A binder for this site on a halobacterial output domain-containing protein from Halorubraceae faces a mixed chemical problem: nonpolar side chains lie between a helix and an exposed strand edge, with acidic residues all around them.

Target sequence: MSVTATGHAESPSQAVVEAVAEREGVDPTDLTVPLYDAVDPEALDAVVQEALKYDDPSFRIEFRYYGYTISVSADGSVEVSETA

Starting minibinder, 94 residues: SSSSSSSKLTLEIANKDGEILLEFSLKPDDPDEEESMREVEKRLDDFFKGFPPEEAKKYIKLGKIAFKLALSKARKNKGDKDKFLKIEQYLPIN

The binder's second helix lays L62, I65 and L69 against the target helix carrying A43, V47 and E50, while its third strand pairs with the target backbone at S58, R60 and E62. All structures and outcomes here are computed from models of the interface, not measured. Each variant is built on the incumbent, the best design so far, and its substitutions are kept only if it improves on that design.

## Variant 1

Relative to the incumbent, K61->S with F84->Y is predicted to bind about the same. Binder position 61 trades packing and a salt bridge with target E50 for a hydrogen bond. Binder Y84 keeps the ring's packing on target E62, F63 and R64 and adds a hydrogen bond to E62, so gain and loss may cancel.

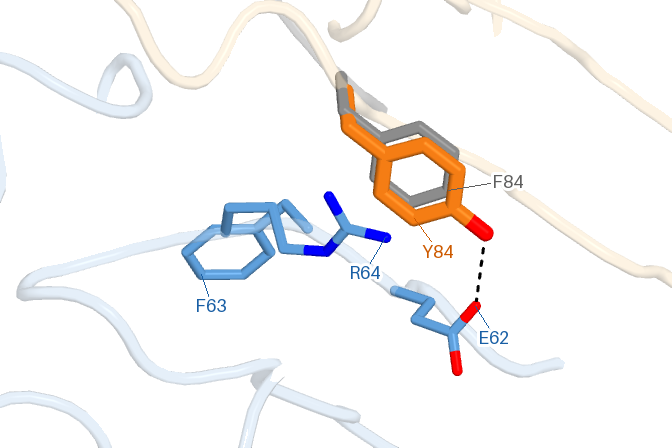
F84->Y beside target E62, F63 and R64, with the old side chain gray, the new one orange and target residues blue. These views use one predicted model apiece and draw its polar contacts as dashes; the discussion ignores those that don't recur across predictions.

## Variant 2

The L69->M, E88->R variant is set against the incumbent, and its predicted binding is indistinguishable. Methionine still reaches target A43, L44 and I61, though not V47. Arginine forfeits the salt bridge to target R60 but preserves the backbone hydrogen bond, suggesting that this charge pair is dispensable.

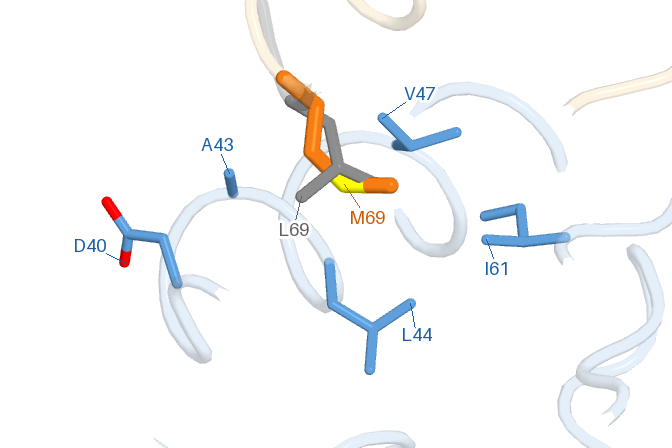
L69->M among target A43, L44, V47 and I61.

## Variant 3

If the binder undergoes A66->V and I87->L, its complex is predicted to form far less readily. Valine presses on target V47, which alanine only grazed, and binder position 87 switches from target I61 to F59. Binder K73 gains packing on target A38. Crowding under the helix or a poorer fit along the strand could explain the loss.

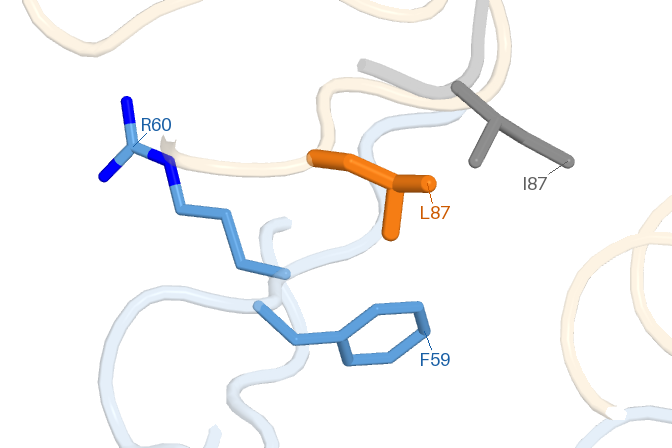
I87->L near target F59 and R60, with the old binder laid onto the new pose.

## Variant 4

Relative to the incumbent, the combination K58->N, L62->E, F84->L and L85->N is expected to bind far worse. No reliable complex emerges. The replaced residues contacted target Y54, D56, E50, A51 and E62 through R64. Putting a carboxylate where leucine met target E50 is one plausible cause among several.

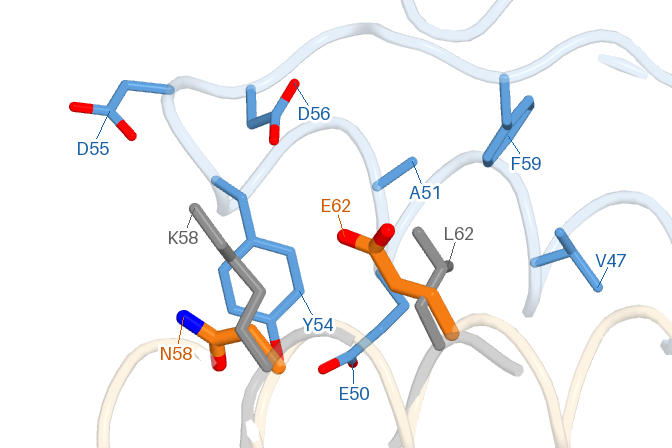
L62->E and K58->N laid onto the earlier pose, near target E50, A51, Y54 and D56.

## Variant 5

Set against the incumbent, the L69->R, Y90->W variant shows far inferior predicted binding, and its placement is uncertain. Binder L69 sat among target A43, L44, V47 and I61, where burying a charge should be costly. The larger ring replacing binder Y90, which paired with target S58, may also contribute.

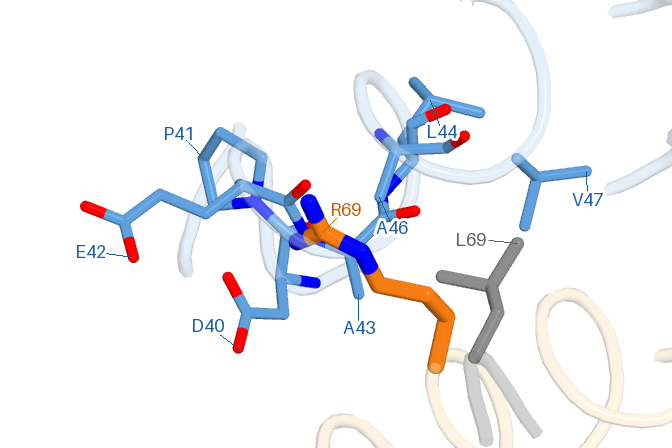
L69->R laid onto the earlier pose, near target A43, L44 and V47.

## Variant 6

With D82->Q and I87->S, the complex is expected to form far less readily. The model settles on no dependable arrangement. Glutamine lacks the charge that paired with target R64, and serine is probably too small and polar to cover target I61.

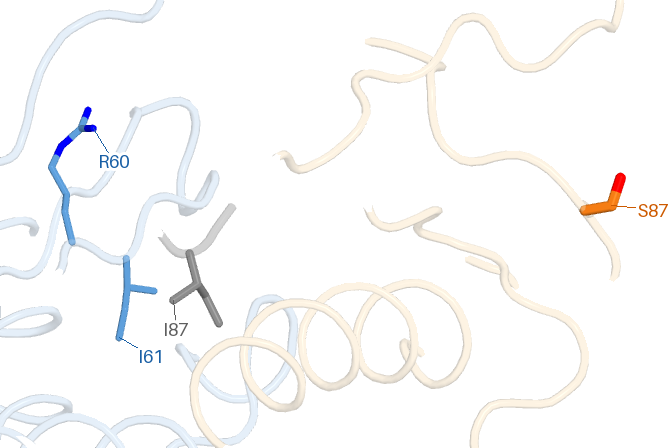
I87->S laid onto the earlier pose, beside target R60 and I61.

## Variant 7

Relative to the incumbent, E88->Y with P92->E is predicted to bind worse. Tyrosine keeps the backbone bond to target R60 and lies against R60 and E62, without the salt bridge. Since variant 2 tolerates losing that bridge, suspicion falls on the ring or on the new glutamate, which gives up proline's light touch on the acidic target D56.

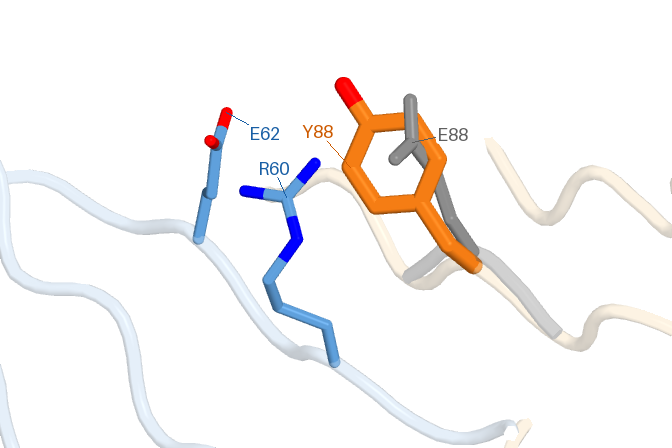
E88->Y beside target R60 and E62.

## Variant 8

The S72->T, F84->V variant is compared with the incumbent, and its computed binding is far inferior. Its contacts cannot be assigned reliably. Valine probably cannot span target E62, F63 and R64 as the ring did, and threonine's extra methyl may crowd target D40.

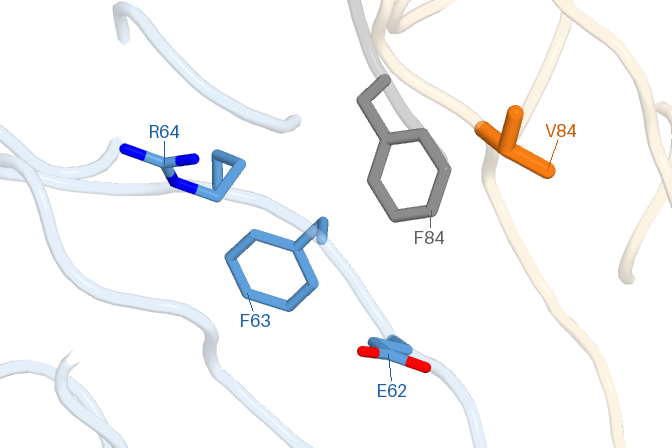
F84->V with target E62, F63 and R64.

## Variant 9

If the binder undergoes L62->F, L69->Y, D82->S and F84->R, its complex is predicted to form far less readily. No trustworthy placement results. The aromatic rings may overfill spaces that leucines occupied against the target helix, while target R64 loses its acidic partner and would face another arginine.

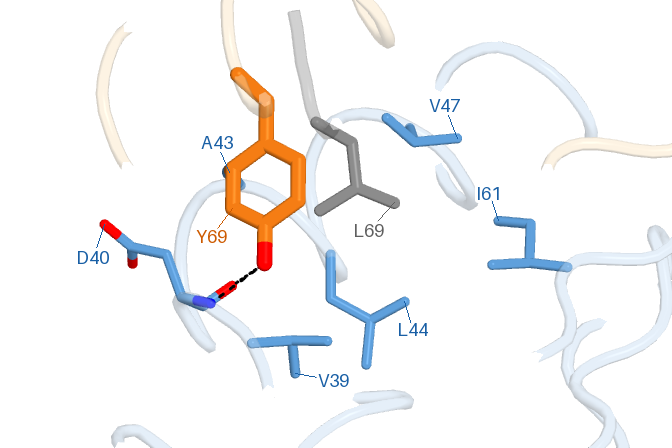
L69->Y with target A43, L44, V47 and I61.

## Variant 10

Relative to the incumbent, the set K61->S, K73->T, F84->Y and E88->D is predicted to bind better, and it becomes the incumbent. Binder S61 and Y84 repeat their hydrogen bonds from variant 1. Threonine loses lysine's bond to the target A38 backbone, aspartate keeps only the backbone bond to target R60, and binder K83 now bonds to the target D37 backbone. Because variant 1 is neutral, the gain seems to require binder T73, D88 or both.

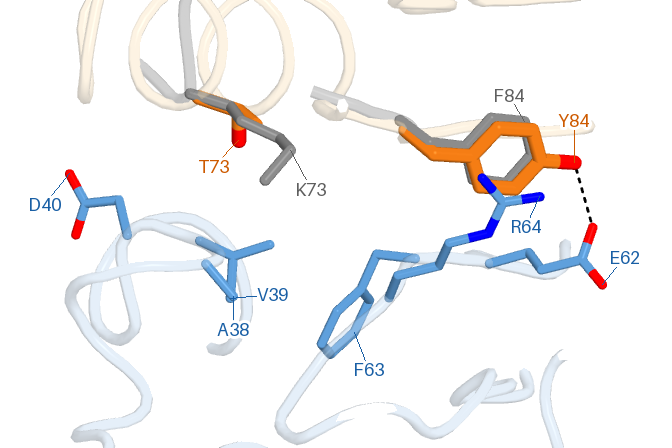
F84->Y and K73->T with target A38 through D40 and E62 through R64.

## Variant 11

The K83->E, Q89->H variant is set against the incumbent, and its predicted binding is inferior. Histidine adds a hydrogen bond to target D56 and rests against D56 and F59. Glutamate, however, loses the bond to the target D37 backbone and may be repelled by that acidic stretch.

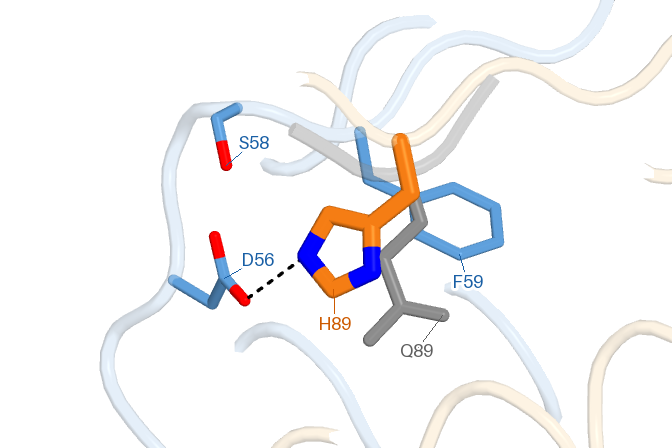
Q89->H beside target D56, S58 and F59.

## Variant 12

With S25->P, G63->A, I65->A and L91->V, the complex is expected to form less readily. Binder I65 covered target A46, V47 and E50, whereas alanine reaches only V47. That lost coverage is a likely cause, although the other substitutions, which make no steady target contact, could disturb the binder's fold.

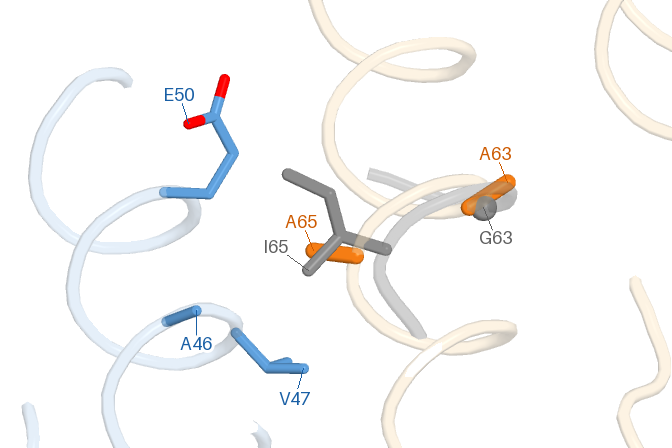
I65->A and G63->A with target A46, V47 and E50.

## Variant 13

Relative to the incumbent, the combination L62->A, K83->V, K86->W and I87->W is predicted to bind far worse. Its bound geometry is unresolved. Alanine shortens the side chain that covered target E50, A51 and P57, valine cannot supply lysine's bond to target D37, and adjacent tryptophans may disrupt the strand beside target I61 and E62.

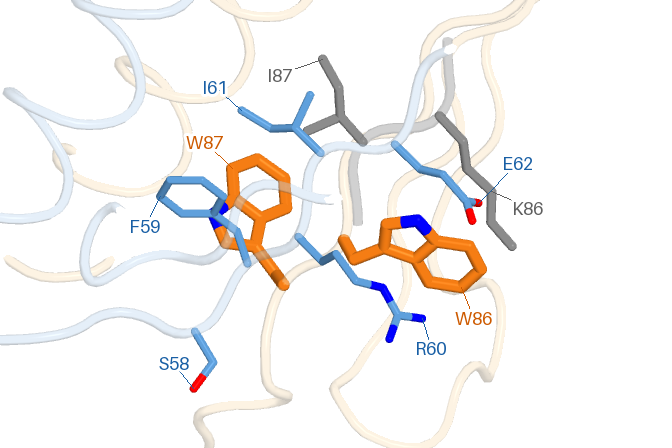
K86->W and I87->W laid onto the earlier pose, along target S58 through E62.

## Variant 14

Set against the incumbent, the K58->A, K76->L variant shows superior predicted binding, and both substitutions carry forward. Alanine still touches target Y54. Leucine covers target Y36, V39 and now D40, while binder T73 settles against V39 and bonds to the D40 backbone. A snugger nonpolar fit here may outweigh the lost bond between binder K83 and target D37.

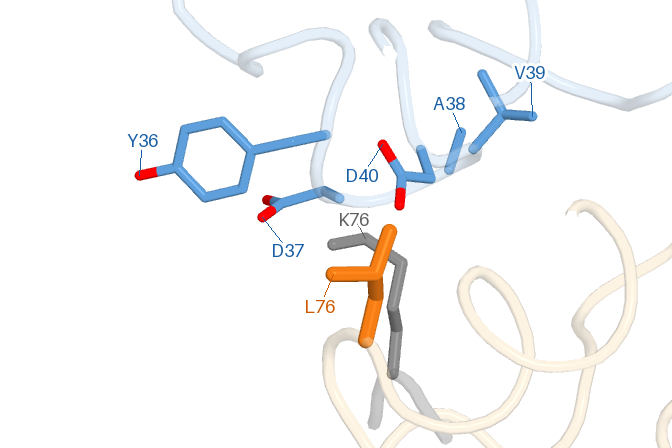
K76->L beside target Y36 through D40.

## Variant 15

If the binder undergoes K86->D and P92->N, its complex is predicted to form far less readily. In the incumbent, binder K86 holds target E62 by a backbone bond and a salt bridge. Aspartate loses both, plausibly through repulsion, and asparagine loses the faint contact with target D56. The binder shifts: its L9, T10 and L11 now meet the target strand, while its L76 leaves target V39 and its Y84 leaves target E62.

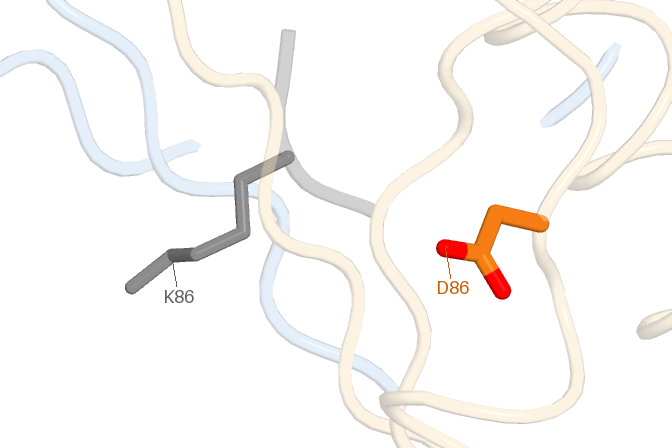
K86->D with the old binder laid onto the new pose and no target residue close enough to draw.

## Variant 16

Relative to the incumbent, E35->K with Q89->I is expected to bind better, and both are kept. Glutamine only brushed target S58 and F59, whereas isoleucine packs against target P57, as binder Y59 now does. Binder K83 regains its bond to target D37, though binder K86 loses its salt bridge to target E62. Binder K35 makes no steady contact, but its charge may suit this acidic target, so the credit remains undivided.

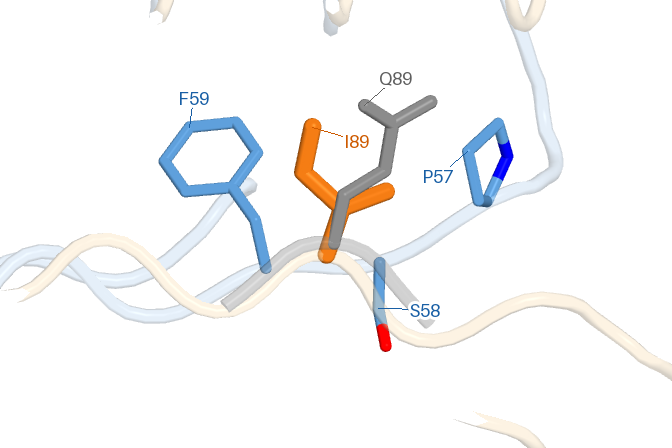
Q89->I beside target P57, S58 and F59.

## The resulting design

Variant 16 is the best overall, with a confidently modelled interface and far better predicted binding than the start. It carries E35->K, K58->A, K61->S, K73->T, K76->L, F84->Y, E88->D and Q89->I.

Final sequence: SSSSSSSKLTLEIANKDGEILLEFSLKPDDPDEEKSMREVEKRLDDFFKGFPPEEAKAYISLGKIAFKLALSTARLNKGDKDKYLKIDIYLPIN

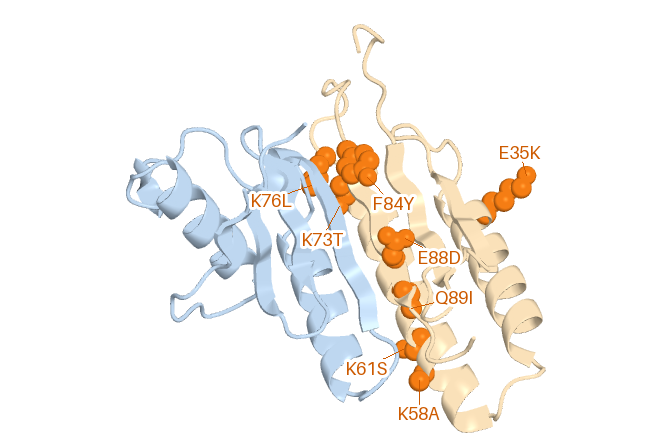
The final complex, with the target pale blue, the binder pale orange and side chains that differ from the start as orange spheres.

## What the target wants

The predictions favor medium-sized aliphatic side chains at binder positions 62, 65 and 69 against the target helix, with methionine tolerated at 69 and a small residue retained at 66. Along the target strand, they favor backbone pairing through binder 86, 88 and 90, isoleucine at 87 against target I61, and an aromatic ring at 84. At the ends of the site, they favor nonpolar residues at binder 76 and 89, over target V39 and P57 respectively. Salt bridges to target E50 and R60 appear optional.

The predictions disfavor variants that put charge or aromatic bulk at binder 62 or 69, shrink 62 or 65, reshape 87, remove the ring at 84, or place acids at 83 or 86. Every variant combines substitutions, so each of these positional preferences remains an inference.